Mutational analysis of a minibinder against an Escherichia coli regulatory protein

The target is an adhesin biosynthesis transcription regulatory family protein from Escherichia coli.

Target sequence: MVYNEIKTLPWDYYDRAGSMSHEHFMFLISLSAINSKKVIHALEGYFVHGLSRKEICMQYDISQGYLSISLRKIKKVNHAISNLVHFYIKASCKDVDNLT

Starting 86-residue minibinder: ESALEKFLKKEKEAPIREKAIAEFKKEHPEAYEVFMKQQKIAEEGGEELSEEEDEIFIKMIEENPLVFALMLPEKLQKMFLKLMAQ

A model of the two together, with the target as the first chain:
């Protein structure tokens, strides 16, 4: 099915625990204006290392509510960037259409 | 070399990039200023964006993705291209 090509793009599928590479995570952090080392380490624990929300809240001493807000910031940035990837795929198809 | 990589290199040519950014700044000055503030915070630290500013930043990515990609500093463009190549 056509959808298999979309599933290989890392940007579309990585909003779950342990789903991101460290490099992908650091890119999203660079776009988030999050600068608390504690919060960054907590988010890395979730996205890169697959720690549970409970483990993160206990280990980094942050509330479930604050963790949820921080996770949502990163997920929103990742989703917005994934739309850029999809737009780029469309532009490539348009370039092929312009060849005559 | 990927088509996105070719696009970013072509759009990095000063006249094309400058024109696109100048048009965006004229049409969406608040989003331009929020982008510049976000980049300064990312590089130097400081107070995080307000909730309103965060919404403006995300909206810029969603509605103006190519201008957003053109405005990224070279380091972040390289990281993005490297991640795309995986």
């Amino acid at each position: 099915m056509v959808y298999n090509e979309i599933k290989t793009l890392p940007w579309d599928y990585y909003d779950r625990a342990g789903s991101m590479s460290h490099e992908h995570f650091m890119f999203l952090i660079s776009l988030s204006a999050i600068n608390s080392k504690k919060v960054i380490h907590a988010l890395e624990g979730y996205f890169v290392h697959g720690l549970s929300r409970k483990e993160i809240c206990m280990q980094y001493d942050i509330s479930q509510g604050y963790l949820s807000i921080s996770l949502r910031k990163i997920k929103k940035v990742n989703h917005a960037i994934s739309n850029l990837v999809h737009f780029y795929i469309k532009a490539s198809c348009k370039d092929v259409d312009n060849l005559t | 070399e990927s088509a996105l990589e070719k696009f970013l290199k072509k759009e990095k040519e000063a006249p094309i990039r400058e024109k696109a950014i100048a048009e965006f700044k004229k049409e969406h000055p608040e989003a331009y200023e929020v982008f510049m503030k976000q980049q300064k915070i990312a590089e130097e630290g400081g107070e995080e964006l307000s909730e309103e500013e965060d919404e403006i930043f995300i909206k810029m990515i969603e509605e103006n993705p190519l201008v957003f990609a053109l405005m990224l500093p070279e380091k972040l463009q390289k990281m993005f291209l490297k991640l795309m190549a995986q």

All structures and binding outcomes here are computational predictions, and none has been measured.

The first mutant carries Ala3→Leu in binder helix 1 and Met79→Tyr in helix 6. Ala3 touches target Tyr88 and Ser92, with a backbone hydrogen bond to the former, and Met79 lies against target Phe27. Computed binding is about unchanged, so the starting design remains the incumbent, the design to which new mutations are applied. Leu3 moves to target Asp95 and Val96, while Tyr79 keeps Phe27, adds target Glu23 and hydrogen-bonds to His24. Losses elsewhere, including binder Phe80 against target Trp11, may offset these gains.

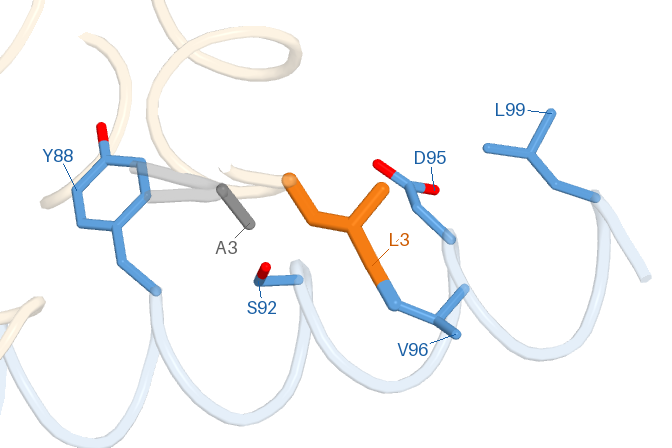
Ala3→Leu near target Tyr88, Ser92, Asp95 and Val96, with the old side chain gray, the new one orange and target residues blue. These views use one predicted model apiece and draw its polar contacts as dashes; the text counts only contacts that most of the models share.

Ser2→Leu and Glu48→Ile replace a helix 1 residue that grazes target Tyr88 and a loop residue salt-bridged to target Lys73. Computed binding holds steady, and neither is kept. The new side chains find no lasting contact, suggesting that the salt bridge contributes little.

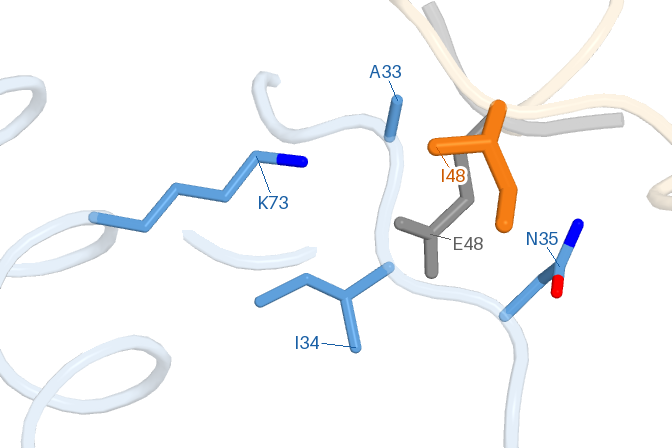
Glu48→Ile near target Ala33, Ile34, Asn35 and Lys73.

The next mutant combines Glu5→Pro, where helix 1 brushes target Tyr88, with Leu49→Phe, where a loop rests on target Ala33. The incumbent stays, as computed binding hardly moves. Pro5 meets Tyr88 while binder Leu4 leaves it, and Phe49 still reaches only Ala33, so the larger ring apparently adds little.

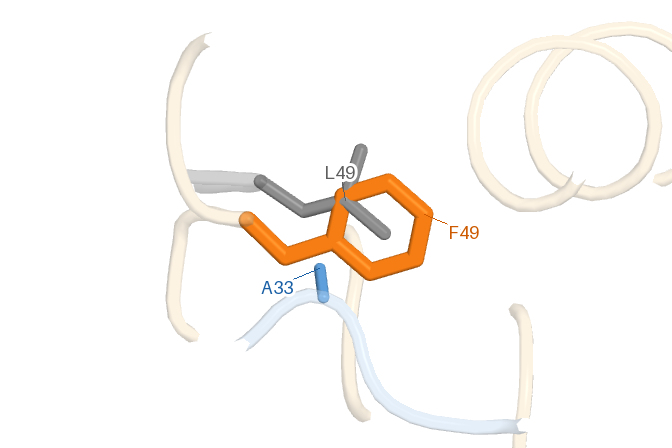
Leu49→Phe beside target Ala33.

Leu49→Ile alters the same contact with target Ala33, while Leu83→Gly removes a helix 6 side chain lying among target Trp11, Glu23, His24 and Phe27. Computed binding goes down sharply, and no reliable bound arrangement emerges. Glycine is the likelier cause, since it both uncovers a largely aromatic patch and tends to destabilize helices.

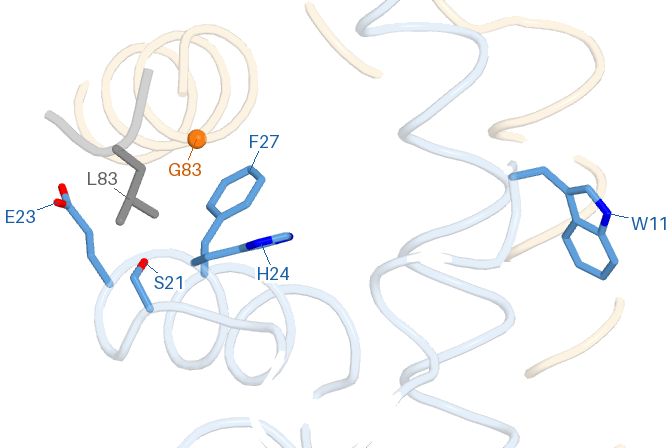
Leu83→Gly with target Trp11, Glu23, His24 and Phe27.

Ile58→Thr changes a helix 4 residue touching target Lys76 and Val77, and Leu83→Ala shortens the side chain at the aromatic patch. Computed binding goes down. Thr58 keeps Lys76 and exchanges Val77 for target Ala80, while Ala83 retains target Glu23 and His24 but loses Trp11 and Phe27. Reduced nonpolar burial at either position could account for the decline.

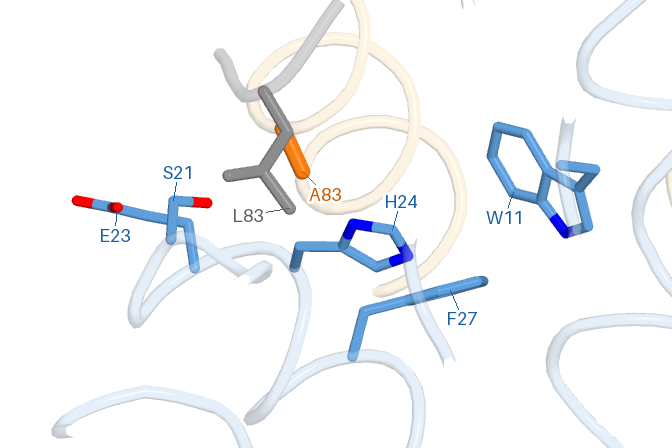
Leu83→Ala with target Trp11, Glu23, His24 and Phe27.

Ala3→Tyr and Leu72→Phe introduce rings where alanine contacts target Tyr88 and Ser92 and where a loop leucine skims target Leu31. This mutant's computed binding goes down, and its placement on the target is uncertain. Crowding is possible, but there are no dependable contacts to explain the result.

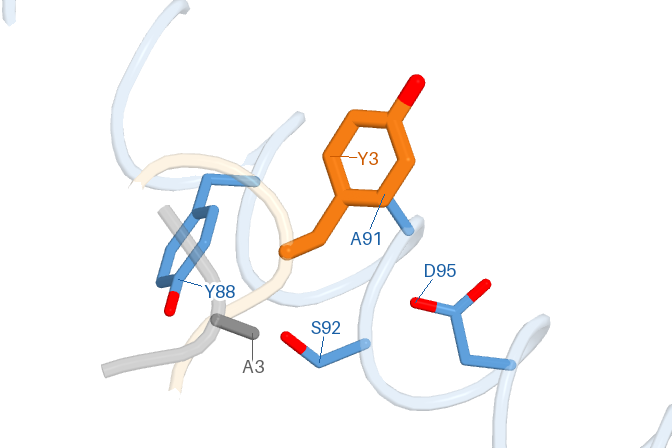
Ala3→Tyr, overlaid on the incumbent's pose, near target Tyr88, Ala91, Ser92 and Asp95.

Phe57→Trp enlarges a helix 4 residue against target Leu31, and Leu83→Phe enlarges the one facing target Trp11, Glu23, His24 and Phe27. Computed binding goes down, with no well-defined complex. A rigid ring may fit poorly at position 83 despite its hydrophobicity, although Trp57 could equally be responsible.

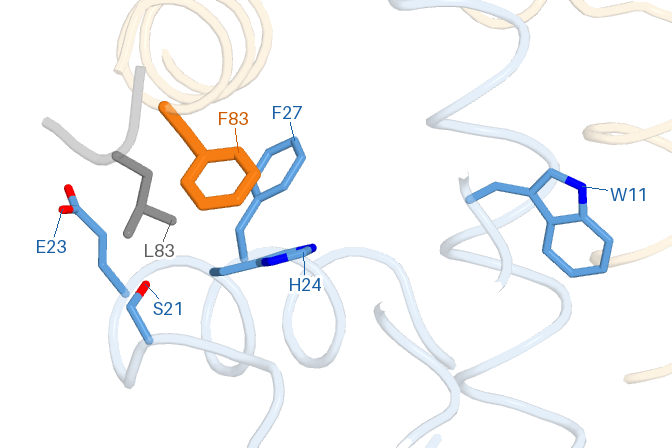
Leu83→Phe with target Trp11, Glu23, His24 and Phe27.

Ala3→Phe, at the contact with target Tyr88 and Ser92, is paired with Ile61→His, where helix 4 covers target Ala80 and Ile81. Computed binding goes down steeply, and the binder cannot be placed with confidence. Burying a polar imidazole against nonpolar residues is plausibly costly, though an aromatic residue at position 3 has now accompanied two declines.

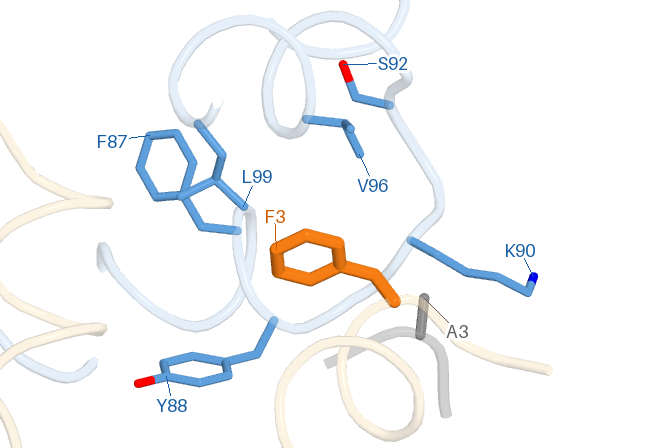
Ala3→Phe near target Phe87, Tyr88, Ser92 and Val96.

Asp54→Glu lengthens a helix 4 residue that just reaches target Lys73, and Leu66→Glu puts a charge where helix 5 lies against target Phe87. Computed binding goes up, and this mutant becomes the incumbent. Glu54 only grazes target Lys73 and Lys76, and Glu66 has little contact with Phe87. The contacts do not explain the gain, though a longer acidic side chain might better complement the two lysines.

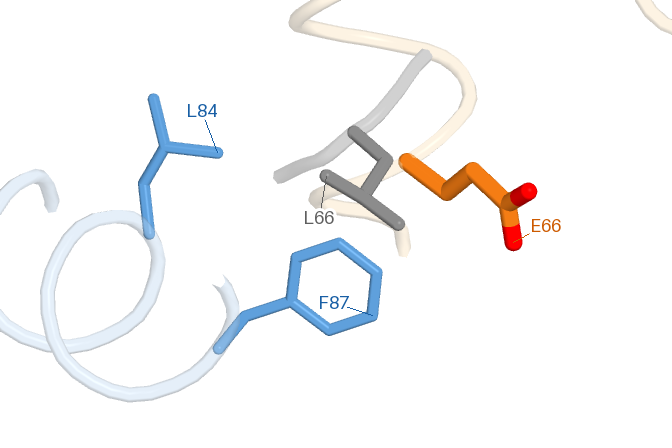
Leu66→Glu beside target Leu84 and Phe87.

Phe7→His and Phe68→Tyr make two rings more polar. In the incumbent, Phe7 of helix 1 meets target Tyr88, and Phe68 of helix 5 spans target Leu31 and Ile81. Computed binding goes down by a wide margin. His7 shifts to target Phe87 and Ala91, Tyr68 shifts to target Leu84, and binder Leu83 loses target Trp11 and Glu23. The aliphatic surface around position 68 may accommodate a hydroxyl poorly, although the effect of His7 cannot be separated.

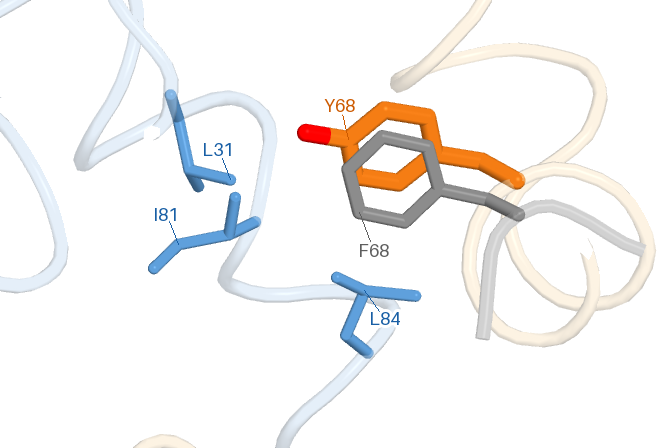
Phe68→Tyr among target Leu31, Ile81 and Leu84.

In the mutant with Gln38→Val and Glu54→Trp, the glutamine removed from helix 3 touches target Leu31 and hydrogen-bonds to the Ser30 backbone, while the glutamate skims target Lys73 and Lys76. Computed binding goes down. Val38 contacts target Leu31 and Ala33, and Trp54 reaches target Ser32, Lys73 and Val77. The added packing apparently fails to repay the lost hydrogen bond, the lost charge, or both.

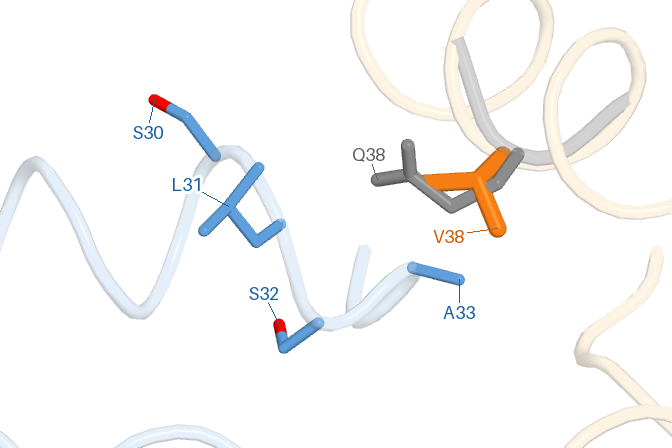
Gln38→Val beside target Ser30, Leu31, Ser32 and Ala33.

Phe80→Val and Leu83→Thr both fall in helix 6, where Phe80 covers target Phe27, Leu84 and Val85 and Leu83 occupies the adjoining aromatic patch. Computed binding goes down greatly, leaving no trustworthy model of the complex. Both replacements are smaller and β-branched, so they probably fill less of this surface and suit the helix less well.

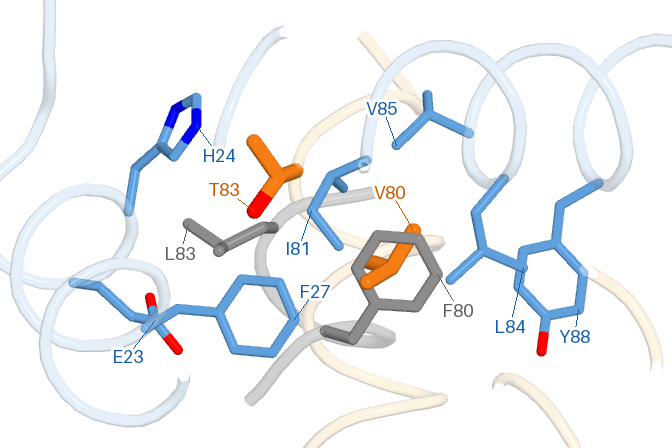
Phe80→Val and Leu83→Thr with target Glu23, His24, Phe27, Leu84 and Val85.

Lys10→Asp, in a loop, and Ala69→Phe, in helix 5, change residues that have no persistent target contact. Computed binding goes up, and both join Glu54 and Glu66 in the incumbent. Asp10 remains off the interface, whereas Phe69 reaches target Leu84, and target Trp11 passes from binder Leu83 to Met84. Extending the hydrophobic interface is a plausible reason, although the charge reversal may also contribute.

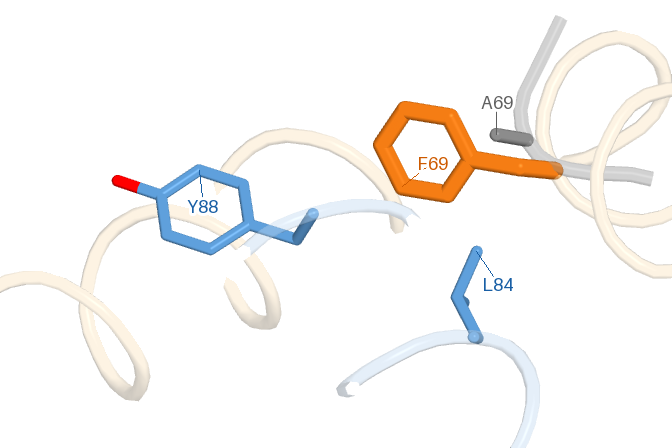
Ala69→Phe near target Leu84 and Tyr88.

Glu66→Ser shortens a residue now resting on target Phe87, and Met84→Ile replaces a helix 6 residue touching target Trp11, Val85 and Tyr88. With computed binding essentially level, the incumbent is retained. Ser66 still meets Phe87, which suggests that glutamate is not required there. Ile84 keeps Val85 and Tyr88 but releases Trp11, and binder Leu83 regains that contact, perhaps compensating.

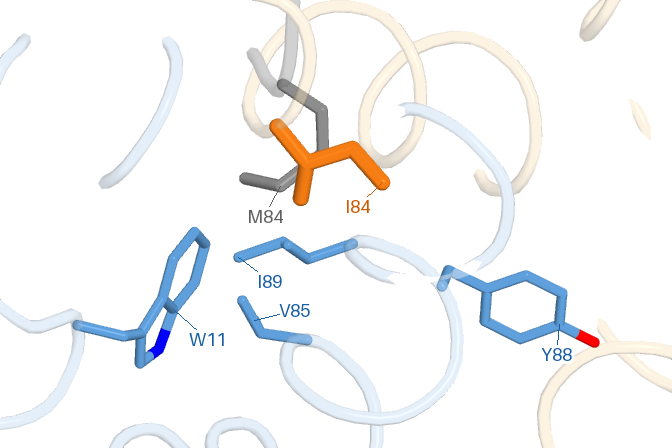
Met84→Ile among target Trp11, Val85, Tyr88 and Ile89.

Phe57→Tyr adds a hydroxyl to a ring now only brushing target Leu31, and Leu83→Ala trims the side chain on target Glu23, His24 and Phe27. Computed binding goes down sharply. The binder shifts, with Tyr57 hydrogen-bonding to the Leu31 backbone and touching target Ser32 and Ala33, while Ala83 has no stable partner. As with the earlier alanine, loss of a hydrophobic anchor is a likely cause, and the new hydrogen bond does not rescue the mutant.

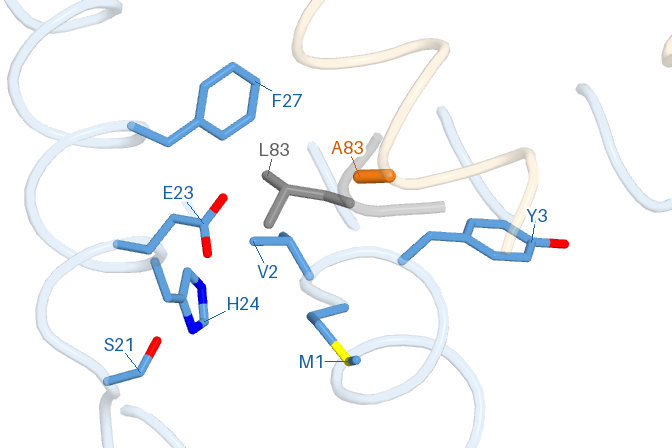
Leu83→Ala with target Tyr3, Glu23, His24 and Phe27.

Gln38→Val returns alongside Pro65→Phe. Here Gln38 hydrogen-bonds to the backbone of target Ser30 and Leu31, and Pro65 of helix 5 sits against target Asn83 and Leu84. Computed binding goes down. In a shifted complex, Val38 touches target Leu31 and Ala33, Phe65 keeps only Leu84, and binder Ile61 and Phe68 both leave target Ile81. Two declines with Val38 suggest that glutamine's hydrogen bonds matter, though neither mutant isolates them.

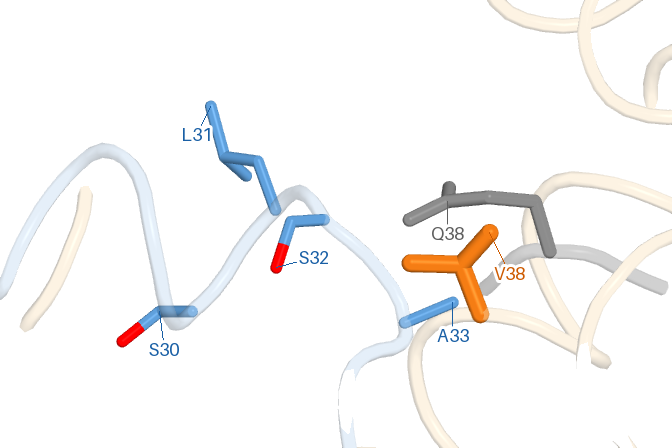
Gln38→Val near target Ser30, Leu31, Ser32 and Ala33.

Leu49→Trp enlarges a loop residue in marginal contact with target Ala33, while Phe80→Asn replaces the ring on target Phe27, Leu84, Val85 and Tyr88. Computed binding goes far down. Trp49 rests on Ala33, and Asn80 keeps Phe27 and hydrogen-bonds to Tyr88 but gives up Leu84 and Val85. Binder Phe68 and Phe69 also change partners. A small amide is probably a poor substitute for a ring on this nonpolar surface.

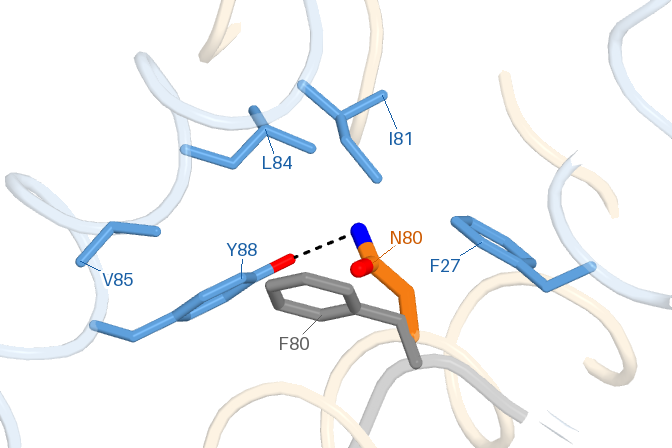
Phe80→Asn among target Phe27, Leu84, Val85 and Tyr88.

Leu81→Tyr and Leu83→Met replace two helix 6 leucines, the first on target Tyr88 and the second on target Glu23, His24 and Phe27. Computed binding goes up, and the mutant takes over as incumbent. Tyr81 stays on Tyr88, while Met83 keeps His24 and Phe27, leaves Glu23 and reaches target Trp11 and Ile81. Binder Leu72 gains target Phe27, although some contacts lapse, including binder Met84 with Trp11. Flexible methionine may fit the patch more fully, and the paired tyrosines may add aromatic packing, but their contributions are not separated.

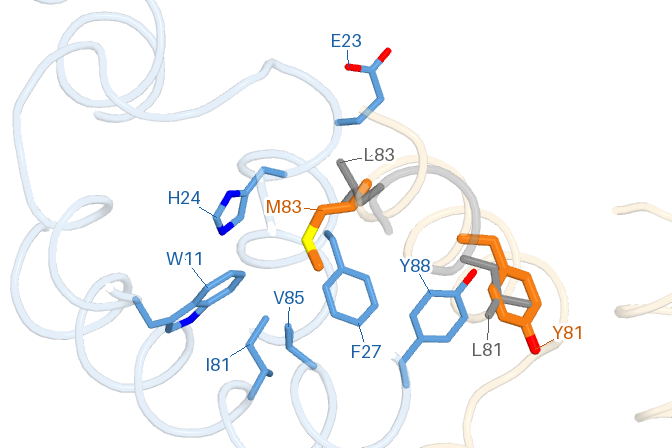
Leu81→Tyr and Leu83→Met with target Trp11, His24, Phe27, Ile81 and Tyr88.

This mutant is the best design overall. It carries Lys10→Asp, Asp54→Glu, Leu66→Glu, Ala69→Phe, Leu81→Tyr and Leu83→Met, its interface is confidently predicted, and its computed binding is far above that of the starting design.

Final sequence: ESALEKFLKDEKEAPIREKAIAEFKKEHPEAYEVFMKQQKIAEEGGEELSEEEEEIFIKMIEENPEVFFLMLPEKLQKMFYKMMAQ

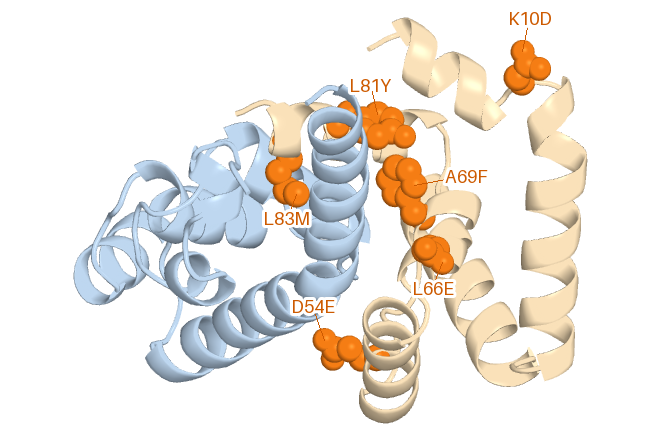
The final complex, with the target pale blue, the binder pale orange and side chains that differ from the start as orange spheres.

The predictions favor a binder that covers the hydrophobic surface formed by target Trp11, Phe27, Leu31, Ile81, Leu84, Val85 and Tyr88. Helix 6 appears central, with a large nonpolar ring at binder position 80 and leucine or methionine at 83, supported by Tyr81 and by methionine or isoleucine at 84. Binder Ile58, Ile61, Pro65, Phe68 and Phe69 continue this packing. At the edge, the predictions favor keeping binder Gln38 to hydrogen-bond with the target backbone around Leu31, and possibly an acid at 54 near the target's lysines. Position 66 tolerates small or charged polar residues, and the salt bridge from binder Glu48 appears dispensable.

Lower computed binding accompanies small residues or phenylalanine at binder position 83, smaller residues at 80, added polarity at 61 or 68, valine at 38, larger rings at 57 and aromatic residues at 3. Because every mutation is tested with a partner, these preferences remain inferences. Taken together, they favor preserving and extending well-fitted nonpolar contact over trading it for a new hydrogen bond.